# Shaping a minibinder for a CRAL-TRIO domain-containing protein

The target is a CRAL-TRIO domain-containing protein from the flowering plant group Pentapetalae, and the sequence used here may be just one domain of it. The binding site spans several beta strands, the loops beside them and the face of a helix.

Target sequence: MKLDFIWAPYTTNLTNLVMDFEQTHVYPDLLVMGSGLWHILHITNALDYGDSLRLLRSSLRSLLPISSDSGTDGPVTGSVSVRSPHLFWLAMPTLVNSMLNTPEKKEKMTILMCGEYERGLHDSNMLRQFGGPLQLVDIGSLSWSCGSRCTEDGMHYDGVVYEAGVHIMLNALLIESHQKL

Starting binder, 74 residues: MTIEVPDSIASNTGLFIRLLGYLLQQISRYLDFEFGAVLINFEPSDDDDDDDEDDEEVLAAIMEEIEDQLDALS

Predicted starting complex, target first:
Amino acid sequence: MKLDFIWAPYTTNLTNLVMDFEQTHVYPDLLVMGSGLWHILHITNALDYGDSLRLLRSSLRSLLPISSDSGTDGPVTGSVSVRSPHLFWLAMPTLVNSMLNTPEKKEKMTILMCGEYERGLHDSNMLRQFGGPLQLVDIGSLSWSCGSRCTEDGMHYDGVVYEAGVHIMLNALLIESHQKL
Amino acid sequence: MTIEVPDSIASNTGLFIRLLGYLLQQISRYLDFEFGAVLINFEPSDDDDDDDEDDEEVLAAIMEEIEDQLDALS
């Protein structure tokens, strides 16, 4: 098994990554993506984030199985069906604003701003529950349930939170494999 | 960054959850709340290993490699 990590601090970097898969025709079996906290800190604009997510969603259409999109005019490539990766979105952790270590983080990474970014994610229709291609790994809910005791700095959570997220992801893969008999 | 995972770890669900959970945790920690993309390829390992290696020692070595590679990026 091979694990590759690609640093993509902005959603536009993820869009470029997806376009590279299309150009090279080299796809992973599993793709776990996430973006948000860097954008909150450095751009602090939920509408811009939502626009960037919609662009990413549009680029992901090339990774979907043709047969799952009923209403297409058929394959556009003329080749056999492209193998589609399993797609997951890693949600942002719940931030504990009072514990954040810089004034800039405290000012920009507020409960209100994080809520606006989460709404932007939901409204982008990237997630399967809203008709998009990505399965959510809800680190936000898992970190919330663990609480502030599971973080020393209000944003980096203990390993048990991420292990729970991976467990959910692997269960989703197992369920899909049994449904495609 | 690239990590090679031997079959002894990849085929054990409990060990794989610990490894991938550690990777995701360390990405968050070393890159200061940035994420990005993790690509996973399930291709069989050709390093079908020495059966006398302890799986916990193998896992710990991979976790150290993750830290070293992320530290080099940060």

Both binder strands pair with target strands through backbone hydrogen bonds. The binder's second helix lies against target Y162, V166 and L170, and the loop after it passes target G34, W38 and L90.

Each mutant is built on the best design so far. All structures and binding effects here are computed estimates, which only experiments could confirm.

## Mutant 1: L23Q and V38K

With L23Q and V38K, the modelled interface deteriorates sharply. Binder L23, in the second helix, only grazes target L3, while V38, in the second strand, pairs with the backbone of target V32. The mutant cannot be placed reliably, so its contacts are unknown. A charge in this largely nonpolar region may be costly, though either edit could be responsible.

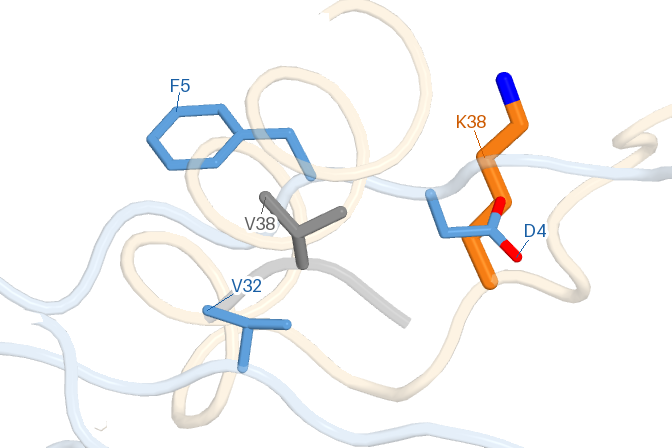
V38K overlaid on the earlier pose, with the old side chain gray, the new one orange, and target D4, F5 and V32 blue. Only one of the repeated predictions is pictured each time, with dashes for its possible hydrogen bonds; the text counts only contacts that most of the models share.

## Mutant 2: I17V and S28M

I17V and S28M, both in the second helix, leave the modelled interface about level and are not kept. The shorter valine still touches target E163, V166 and H167 but no longer reaches L170. Methionine retains the backbone bond to target H156 and adds contact with P93 and Y162. The loss and gain may cancel, or both may matter little.

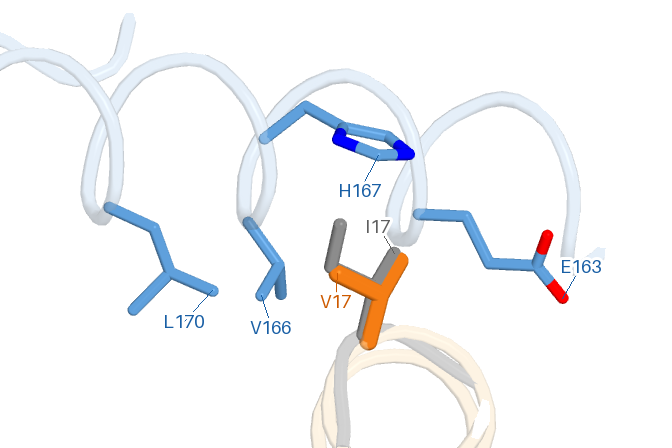
I17V beside target E163, V166, H167 and L170.

## Mutant 3: L31V and V38R

Combining L31V with V38R makes the modelled interface deteriorate badly. At the end of the second helix, V31 keeps target W7 but loses F5. Binder R38 gives up the backbone pairing with target V32 and merely brushes K2. The binder shifts, and its loop loses hold of target M33 and G34. Together with the lysine mutant, this suggests that a long, charged side chain fits poorly at position 38.

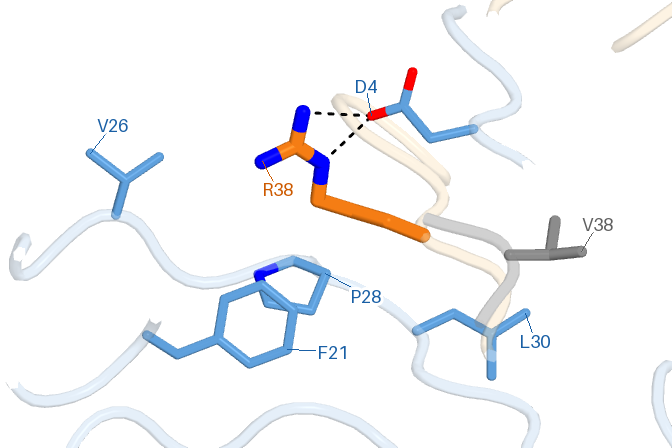
V38R, with the old binder overlaid on the new pose, near target D4, F21, V26, P28 and L30.

## Mutant 4: V38W and I40L

V38W and I40L, both in the second strand, bring a large deterioration in the modelled interface. The tryptophan preserves the backbone pairing and adds packing against target F5 and V32, while leucine keeps isoleucine's partners. Elsewhere, the binder's loop gains contacts as its V5, I17 and Q25 lose some. The contacts do not readily explain so large a drop.

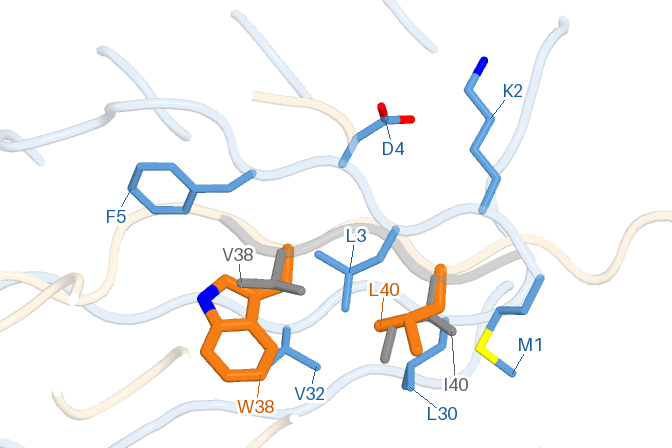
V38W and I40L among target M1, L3, F5, L30 and V32.

## Mutant 5: S28Y and G36F

After S28Y and G36F, the modelled interface is essentially unchanged, so the starting design stays. Tyrosine reaches target P93 and Y162, as methionine did. In the loop, F36 settles against target F5, M33, G34 and L90, but binder F35 loses target V32, M33 and G34. The new ring seems largely to take over its neighbor's place.

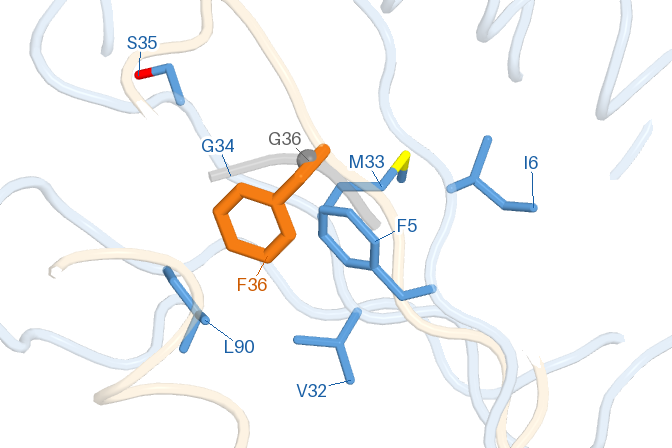
G36F with target F5, V32, M33, G34 and L90.

## Mutant 6: T2R and F33I

With T2R and F33I, the modelled interface improves. In the first strand, threonine's hydrogen bond to target D4 gives way to an arginine salt bridge, despite the nearby positive charge of target K2. In the loop, isoleucine rests against target W38, as phenylalanine did. The charge pair is a plausible source of the gain, but neither edit is tested alone. Both carry forward in the best design so far.

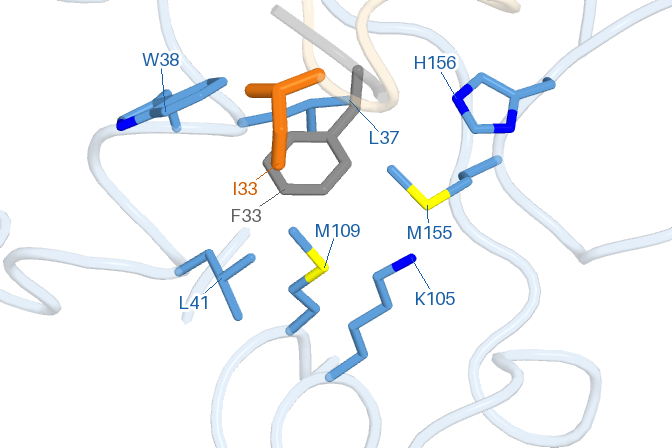
F33I near target L37, W38, K105, M109 and M155.

## Mutant 7: I27V and F35Y

I27V and F35Y make no appreciable difference to the modelled interface and are set aside. Valine maintains the second helix's contact with target F5. The loop tyrosine keeps target G34 and L90, reaches I139 and Y162, and hydrogen bonds to the backbone of A91. Losses elsewhere, including the bond from binder S28 to target Y162, may offset these additions.

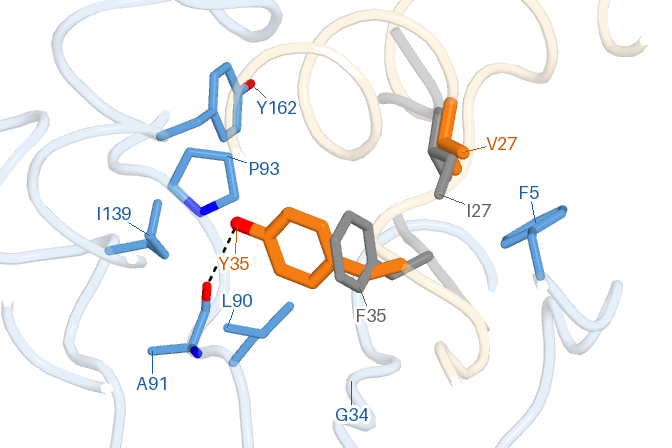
I27V and F35Y with target F5, G34, L90, A91, I139 and Y162.

## Mutant 8: M1L and E34F

Under M1L and E34F, the modelled interface deteriorates steeply. Leucine reproduces methionine's contacts with target F5 at the start of the first strand. The loop changes more: glutamate touches target L37 and bonds to the backbone of M92, whereas phenylalanine moves to target F5, G34 and L90. Binder I33 also loses target W38. Replacing a hydrogen bond acceptor with a ring may pull the loop out of place.

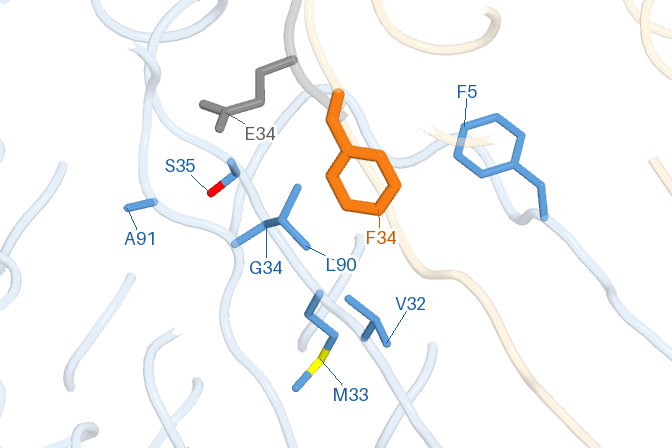
E34F beside target F5, G34 and L90.

## Mutant 9: R2F and I40Y

R2F and I40Y cause a severe deterioration of the modelled interface. Phenylalanine lies against target K2 and cannot form the salt bridge to D4. Binder I40 nestles among target M1, L3 and L30 and pairs with the backbone of D29 and L30. Tyrosine leaves those partners for target D4, I6, F21 and P28, suggesting that the second strand has been reseated.

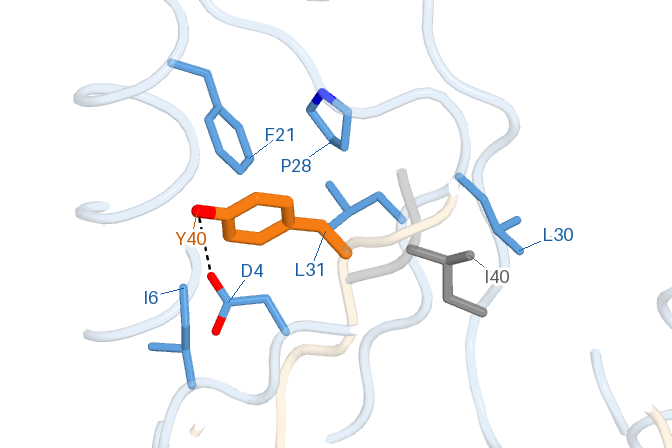
I40Y, with the old binder overlaid on the new pose, near target D4, I6, F21, P28 and L30.

## Mutant 10: R29K and I40Y

When I40Y is paired with R29K, the modelled interface again deteriorates greatly. Position 29, in the second helix, only skims target H156 with either side chain. This time tyrosine keeps isoleucine's partners and adds target K2, while binder E34 loses its packing against target M92. These contacts explain little, but the shared edit suggests that tyrosine is too bulky for position 40.

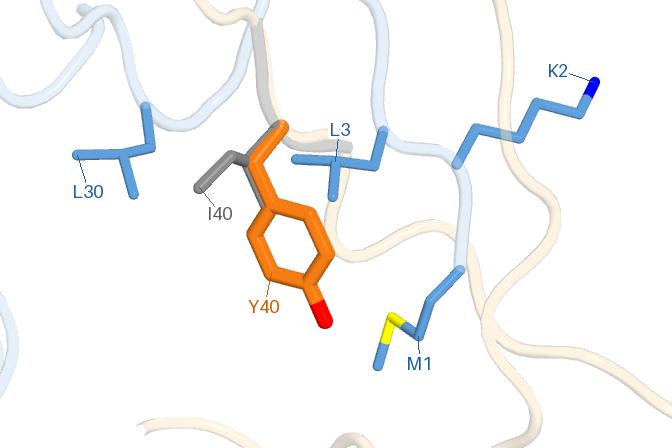
I40Y among target M1, K2, L3 and L30.

## Mutant 11: R2T and E43L

With R2T and E43L, the modelled interface deteriorates. Threonine returns to a simple hydrogen bond with target D4. Just past the second strand, E43 offers a salt bridge to target K2 and a backbone bond to target M1, and leucine loses both. Charge pairing probably helps along this target strand, although the two losses cannot be weighed separately.

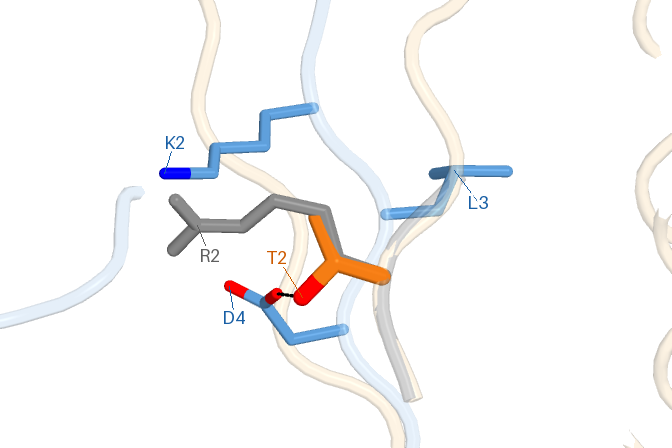
R2T opposite target K2, L3 and D4.

## Mutant 12: F35E and F42L

The loop edits F35E and F42L make the modelled interface deteriorate. Glutamate leaves phenylalanine's spot by target G34 and L90 and bonds to the backbone of target A8, G36, L37 and W38. Binder L42 keeps target D29 but trades M1 for L30. The new polar bonds may not repay the lost nonpolar packing.

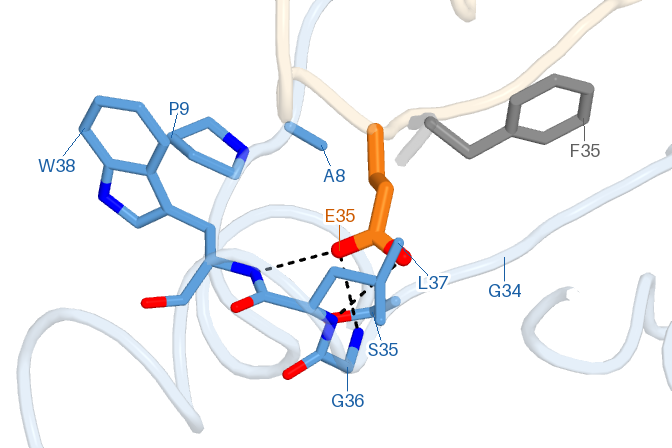
F35E with target A8, S35, G36, L37 and W38.

## Mutant 13: V5N and F35L

V5N and F35L together produce a drastic deterioration in the modelled interface. No dependable bound arrangement emerges, so only the old contacts offer clues. Binder V5, in the first strand, covers target M1 and L3, a greasy surface that probably suits asparagine poorly. Leucine keeps position 35 nonpolar, but its different shape could also contribute.

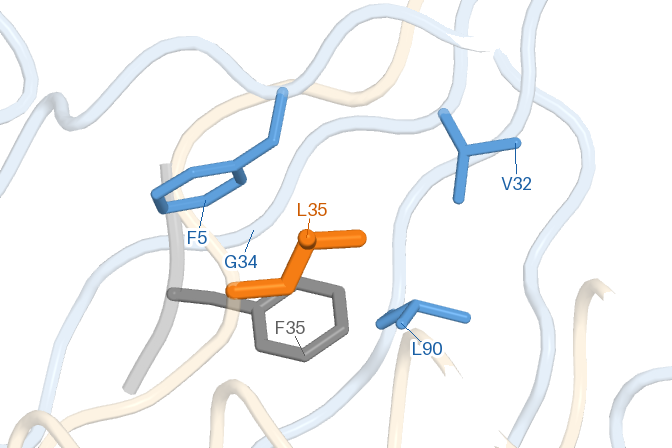
F35L near target F5, V32, G34 and L90.

## Mutant 14: G36M and V38Y

Given G36M and V38Y, the modelled interface deteriorates heavily. The backbone bonds to target G34 and V32 survive, and both new side chains touch target F5. Other binder residues already surround that ring, so crowding is possible, though the contacts do not establish it.

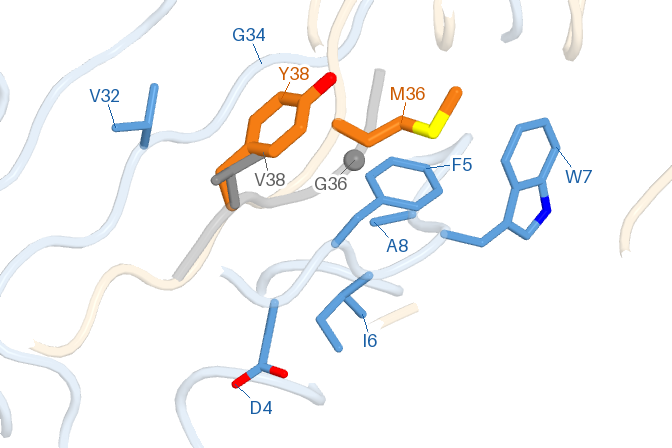
G36M and V38Y around target F5, V32 and G34.

## Mutant 15: G21A and F35I

G21A and F35I improve the modelled interface, and both are kept. In the second helix, glycine hardly reaches the target, while alanine sits against target Y162 and E163. Alanine also generally favors a helix. In the loop, isoleucine retains target G34 and L90 and adds V32 and M33. Binder Q25 gains a bond to the backbone of target Y157. Closer packing at either edited site could explain the gain.

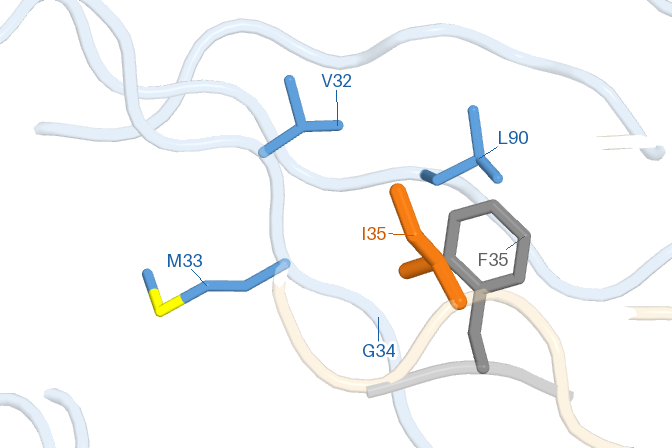
F35I against target V32, M33, G34 and L90.

## What this target wants

The best design overall is mutant 15, which carries T2R, G21A, F33I and I35 in place of F35. Its interface is confidently predicted and improves on that of the starting model.

Final sequence: MRIEVPDSIASNTGLFIRLLAYLLQQISRYLDIEIGAVLINFEPSDDDDDDDEDDEEVLAAIMEEIEDQLDALS

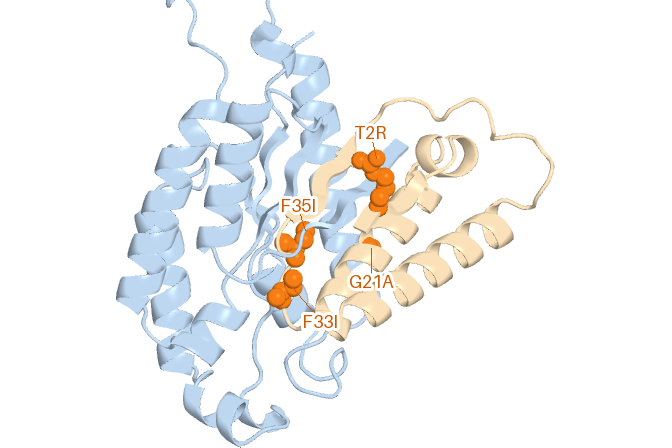
The final complex, with the target pale blue, the binder pale orange, and side chains that differ from the start as orange spheres.

The predictions favor binder strands that pair with the target's strands and present compact, nonpolar side chains: V5 and I40 by target M1 and L3, and V38 by target V32. Nearby, they favor complementary charges, with binder R2 meeting target D4 and binder E43 within reach of target K2.

Along the second helix, the favored design sets nonpolar F16, I17, L20, L24 and a small A21 against the target helix running from Y162 to L170. In the loop, it places I33 on target W38, keeps E34 for hydrogen bonds to the target backbone, and fills the patch by target L90 with I35. Aromatic rings also appear tolerated at that last position.

Because the edits come in pairs, each preference is an inference. The models argue most consistently against charged or bulky residues at binder position 38 and tyrosine at 40. More tentatively, they disfavor a polar residue at 5, a ring at 34 and a negative charge at 35.